User: My target is a GIY-YIG domain-containing protein from Pseudomonadota, possibly just one domain of it, and my binder is a nanobody, numbered sequentially along its chain.

Target: MANEDRIIAVYMMANRKQGALYTGVTSHLVQRVWQHREGIFGGFTQKYGCKTLVWYELHDEISTAIAREKSLKSYRRKNKINLITERNPDWKDLWFEITG

Starting nanobody: QVQLVESGGGLVRTGGSLRLSCAASGSISKYRLPKWYRQAPGLQREWIATIFPDGSVKYASSVEGRFTGSRENEETVYLYLNNLEPEDTAVYYCEVLDLLTGVTYWGQGTQVTVSS

The predicted pose of the binder on its target:
């Protein structure tokens, strides 16, 4: 039996605690984070080595996720760091949280 | 594209042990992420373990220390069940997430029954 692994989320990748941050949106969170980790997604995360999932927010609809992503991309860096630290103070890799 | 067959279930007494196997029709490579689940009657399916490409395993807290997951080869993973209790009675499922396609595959499950 086969099913689509559809997980709609806004997320942030980092290269180290309080390092370079990438904000994205996806309807396939596990696959997308895997692409970042393997360095095959390209762009900012490949260039700066942002391979650690440090924050995510699940959504029921892609349209609400896209709106949230646009809002987060306008945040100052300090406010993005506050979001991450509030839920993930040690900036642990959340990869096996979304795979477990 | 991927067919999964679990085996090794059965009836066992409290404190006993079983080895479950999950055989895949194709390679379980670094692009595929095998997981174990179980479902007891009347309950939701419970995640048990995820076996990562580097051989490390993450366990649910309910089974950590008693269950051991491992990769035998590119086609087979195991779940060793030790110190079984009646609460471990369930159908045990193997799931494989294909990271390239985003598709999950499930086996039909194998029944584990633990008697007092």

Where is the site?

Model: It spans the target's N-terminal Met1 to Asp5, loop residue His28, helical Val30, Gln31 and Trp34, and the C-terminal Trp95, Phe96, Ile98, Thr99 and Gly100. All structures and outcomes here come from computation, not experiment. The starting nanobody, our baseline, has no reliably predicted pose.

User: What does p.Leu33His/p.Tyr105Asp do?

Model: It ranks lower than the baseline. Both CDR1 and CDR3 trade a bulky side chain for a more polar one, but neither design docks convincingly, so contacts cannot explain the drop.

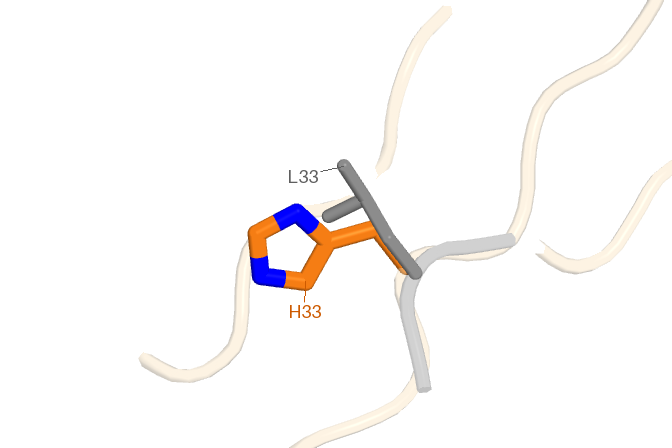
The p.Leu33His site, old binder overlaid on the new pose, with no target residue near enough to draw; close-ups show old side chains gray, new ones orange and target residues blue. The close-ups each come from a single predicted structure, whose polar contacts are dashed; some don't hold up in repeat predictions, and the text doesn't count them.

User: And p.Leu33His/p.Leu100Met?

Model: This also ranks worse. Flexible methionine keeps CDR3 position 100 hydrophobic, and the pose stays uncertain. Histidine recurs, but is never tested alone.

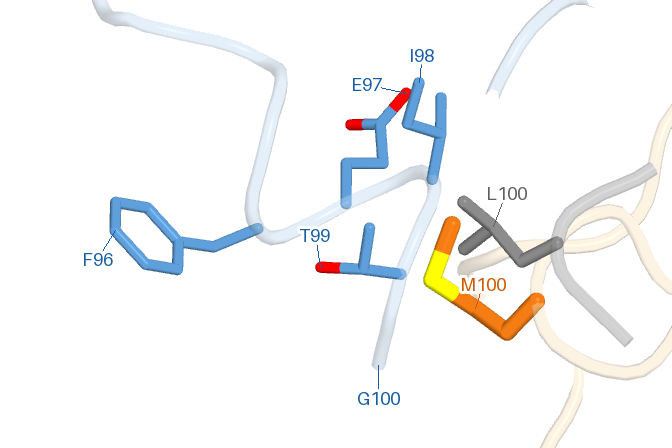
The p.Leu100Met site beside target Phe96 to Gly100, old binder overlaid on the new pose.

User: What about p.Thr50Gln/p.Thr104Tyr?

Model: The pair ranks lower. Small threonines in CDR2 and CDR3 give way to larger residues, with no dependable pose emerging.

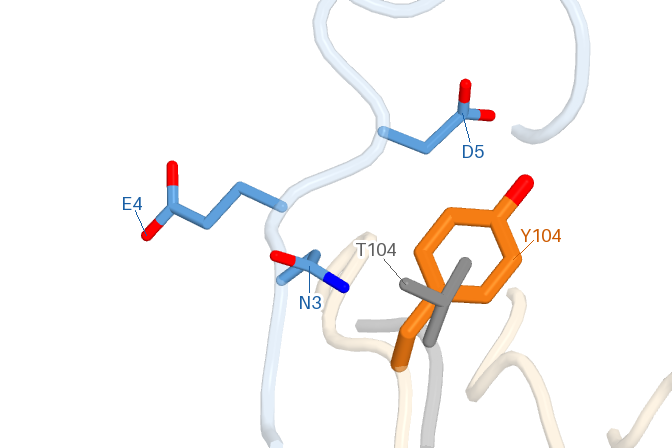
The p.Thr104Tyr site with target Asn3, Glu4 and Asp5.

User: How does p.Leu99Asp fare?

Model: It ranks worse. A negative charge replaces a hydrophobic CDR3 side chain, though the placement is too uncertain to say what it meets.

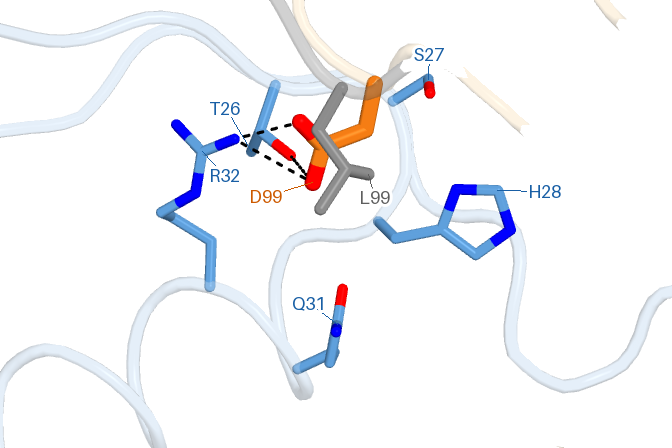
The p.Leu99Asp site near target His28, Gln31 and Arg32, old binder overlaid on the new pose.

User: Next is p.Lys35Phe/p.Tyr105Phe.

Model: The baseline ranks higher than this design. CDR1 loses a positive charge and CDR3 a hydroxyl, and the docking remains unresolved.

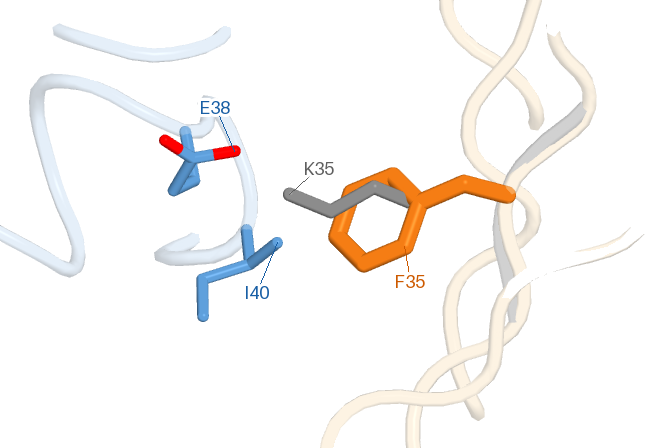
The p.Lys35Phe site near target Glu38 and Ile40, old binder overlaid on the new pose.

User: And p.Gly102His/p.Thr104Lys?

Model: It ranks lower. CDR3 gains bulk and charge while giving up glycine's flexibility, but there are no trustworthy contacts to interpret.

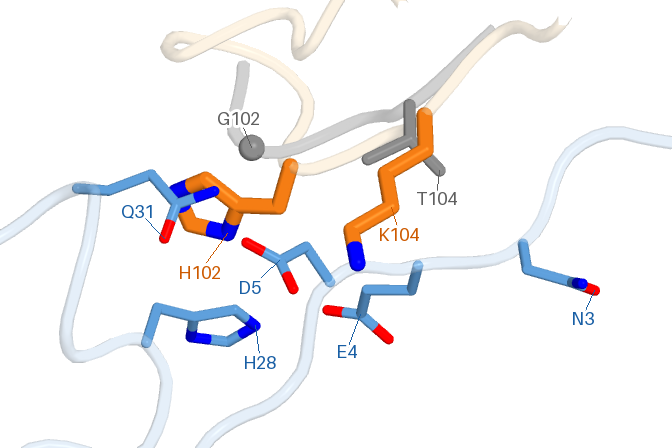
The p.Gly102His/p.Thr104Lys sites with target Asn3, Glu4, Asp5, His28 and Gln31.

User: What happens with p.Leu97Lys?

Model: Lysine ranks worse than leucine at this CDR3 position. The pose is still unsettled, leaving the reason open.

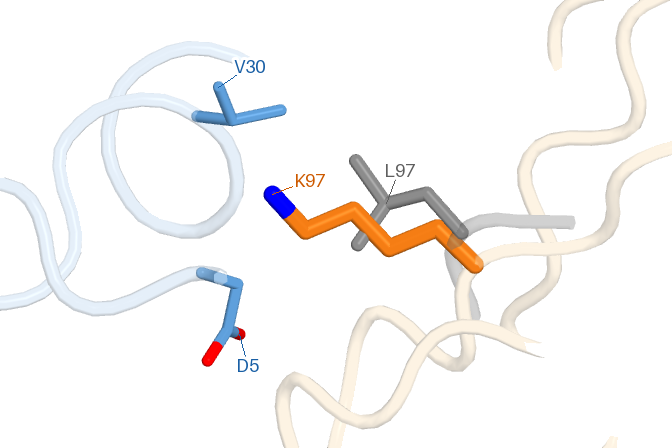
The p.Leu97Lys site with target Asp5 and Val30.

User: How about p.Leu33Ile/p.Leu100Ile?

Model: That design ranks lower too. Isoleucine keeps the hydrophobicity in CDR1 and CDR3 but branches nearer the backbone, and no clear interface appears.

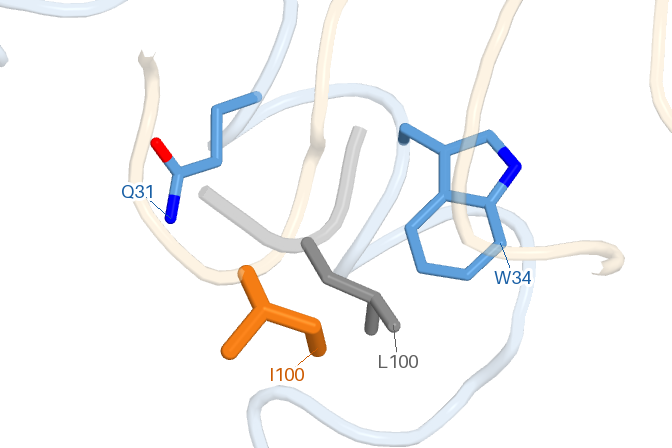
The p.Leu100Ile site with target Gln31 and Trp34.

User: And p.Tyr31Trp/p.Thr104His?

Model: It ranks worse. Larger aromatic side chains in CDR1 and CDR3 leave the docking ambiguous, so the starting sequence remains the baseline.

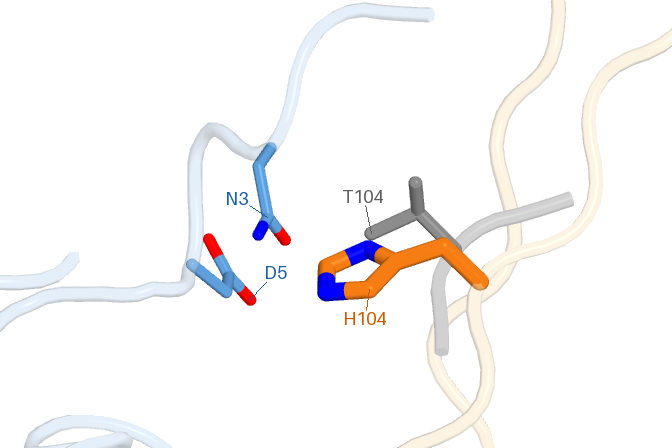
The p.Thr104His site near target Asn3 and Asp5, old binder overlaid on the new pose.

User: What does p.Lys58Arg do?

Model: It ranks higher and becomes the baseline. There is now a credible pose, in which CDR2's Arg58 rests against target Phe96 and hydrogen-bonds to its backbone. Arginine keeps lysine's charge but adds a flat group with several hydrogen-bond donors, which plausibly suits an aromatic residue with an accessible carbonyl.

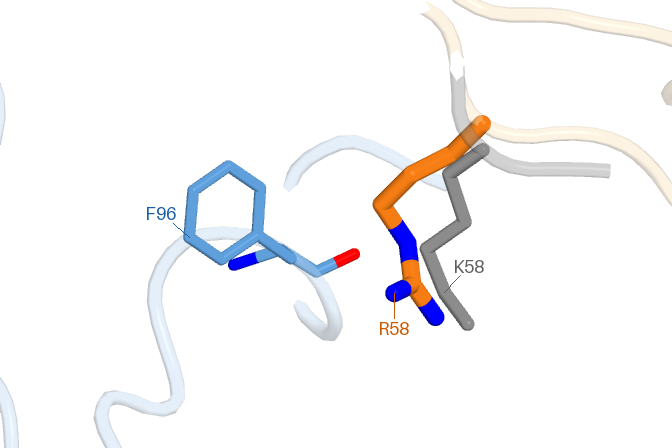
The p.Lys58Arg site with target Phe96.

User: From there, what about p.Lys35His/p.Leu99Ile?

Model: It ranks far lower, and the reliable pose is lost. In the baseline, binder Lys35 lies against target Thr99 and hydrogen-bonds to its backbone. Binder Leu99 packs against target Trp34 while its backbone bonds to target Gln31. Histidine may lack lysine's reach, or isoleucine may fit the tryptophan poorly; the pair cannot separate these.

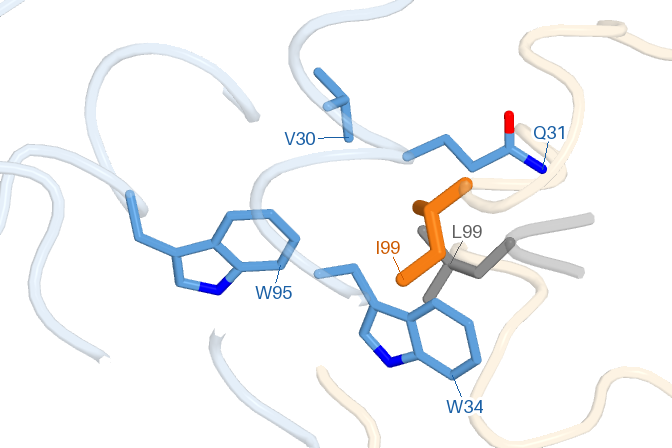
The p.Leu99Ile site near target Val30, Gln31, Trp34 and Trp95, variant overlaid on the earlier pose.

User: And p.Leu33Pro/p.Val103Ile?

Model: This ranks much worse, with no convincing pose. In the baseline, binder Leu33 contacts target Thr99, whereas CDR3's Val103 only grazes target Ala2 and Asn3. Proline could remove that packing and distort CDR1, although the isoleucine may contribute.

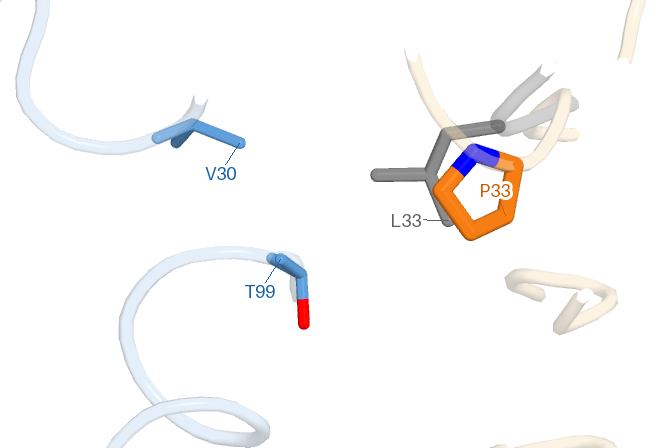
The p.Leu33Pro site near target Val30 and Thr99, variant overlaid on the earlier pose.

User: What comes of p.Arg58Asn/p.Leu99Lys?

Model: The design ranks far lower and no longer docks reliably. Asparagine may be too short to reproduce arginine's contacts with target Phe96, and lysine puts a charge where leucine meets target Trp34. Either could be costly, so the baseline keeps Arg58 and Leu99.

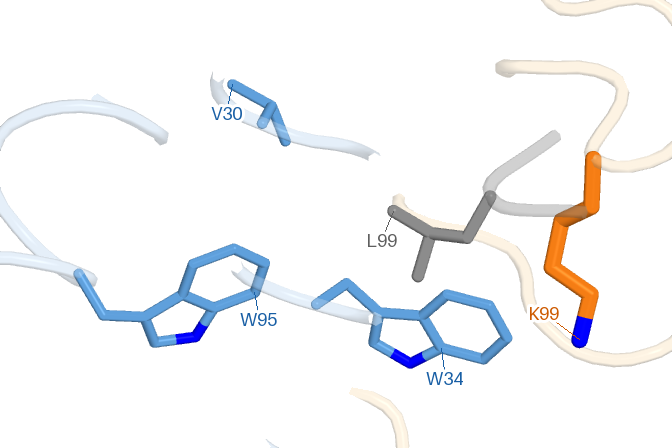
The p.Leu99Lys site near target Val30, Trp34 and Trp95, variant overlaid on the earlier pose.

User: How does p.Thr101Val/p.Gly102Ser do?

Model: It ranks far higher, and both CDR3 mutations join the baseline. Val101, like the threonine before it, only brushes target Gln31. Ser102 keeps glycine's backbone-to-backbone hydrogen bond with target Asp5, adds a side-chain bond to that same backbone, and nestles against target His28 and Gln31. A small hydroxyl seems to suit this polar spot, but valine's share of the gain is unknown.

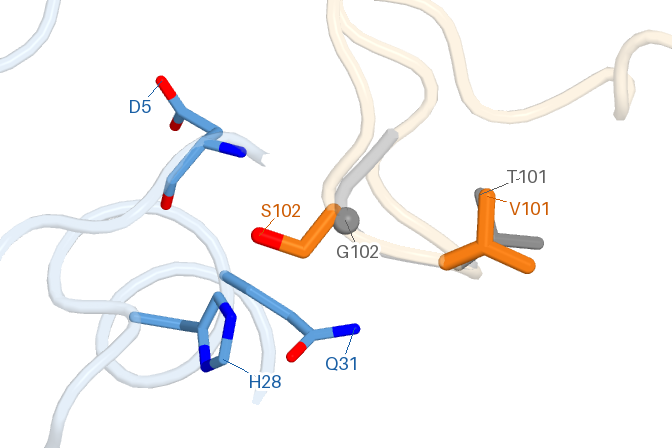
The p.Thr101Val/p.Gly102Ser sites with target Asp5, His28 and Gln31.

User: And p.Arg32Thr/p.Pro34Ser?

Model: This ranks better, giving a new baseline. Neither CDR1 position touches the target consistently, before or after. Between them, however, binder Leu33 gains packing against target Trp95, while binder Ser102 loses its side-chain bond to the backbone of target Asp5. The benefit may be indirect, with the altered loop seating its leucine better.

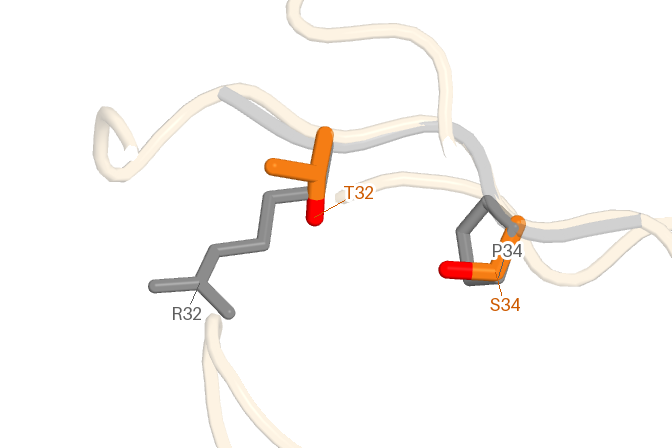
The p.Arg32Thr/p.Pro34Ser sites, with no target residue near enough to draw.

User: What about p.Tyr31Ala/p.Thr50Asp?

Model: It ranks much lower, so the baseline stands. Binder Ala31 still touches target Trp34, with far less surface to offer than tyrosine. Binder Thr50 hydrogen-bonds to the backbone of target Thr99, whereas Asp50 bonds to that of target Gly100. The pose shifts, and binder Leu33, Lys35 and Leu97 lose their packing against target Trp95, Thr99 and Asp5, respectively. Aspartate normally cannot donate a hydrogen bond as threonine does, which may drive the shift, but the lost ring could too.

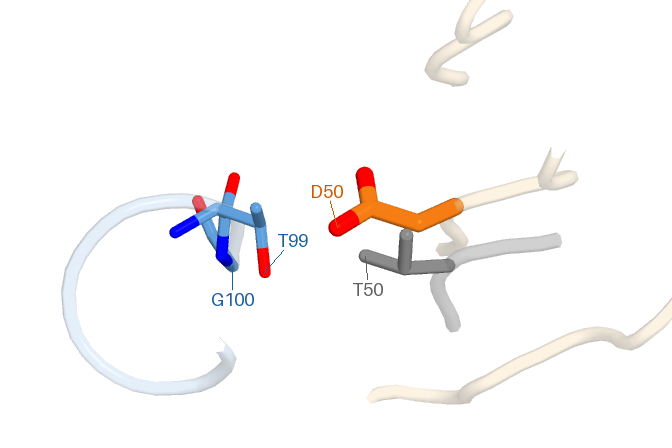
The p.Thr50Asp site with target Thr99 and Gly100.

User: Which design is best overall?

Model: The one carrying p.Arg32Thr/p.Pro34Ser/p.Lys58Arg/p.Thr101Val/p.Gly102Ser. It ranks far higher than the start, and its interface is predicted with confidence.

Final nanobody: QVQLVESGGGLVRTGGSLRLSCAASGSISKYTLSKWYRQAPGLQREWIATIFPDGSVRYASSVEGRFTGSRENEETVYLYLNNLEPEDTAVYYCEVLDLLVSVTYWGQGTQVTVSS

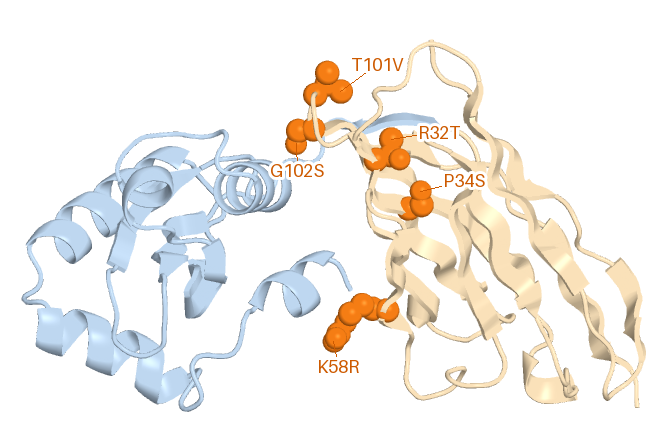
The final complex, target pale blue and binder pale orange, with side chains that differ from the start as orange spheres.

User: So what does this target want from a binder?

Model: The predictions favor covering three patches. At the target's C-terminal end, aromatic Phe52 and hydrophobic Leu33 of the binder cover Trp95 and Thr99, with Phe52 also reaching Phe96. Binder Lys35 lies against target Thr99, Thr50 bonds to that residue's backbone, and framework Trp47 meets target Gly100. Arginine is preferred to lysine at binder position 58, where the final model keeps its packing on target Phe96, though not its hydrogen bond.

Around the target's Val30 to Trp34, the models favor nonpolar surface: binder Tyr31 and Leu99 against Trp34, and Leu97 against Val30. The backbones of binder Leu99 and Leu100 hydrogen-bond to target Gln31.

At the target's N-terminus, binder Ser102, Thr104 and Trp106 pair backbone to backbone with Asp5, Asn3 and Met1, respectively, and binder Tyr105 packs on target Ala2. Small hydroxyl side chains appear to fit here, with Ser102 bonding to target His28 and Thr104 to target Asp5.

The predictions argue against charges at binder positions 97 and 99, although the single mutations behind that come from uncertain poses. More tentatively, since these changes only come in pairs, they disfavor proline at 33, alanine at 31, aspartate at 50, replacing Lys35 or Arg58, and larger residues at 104.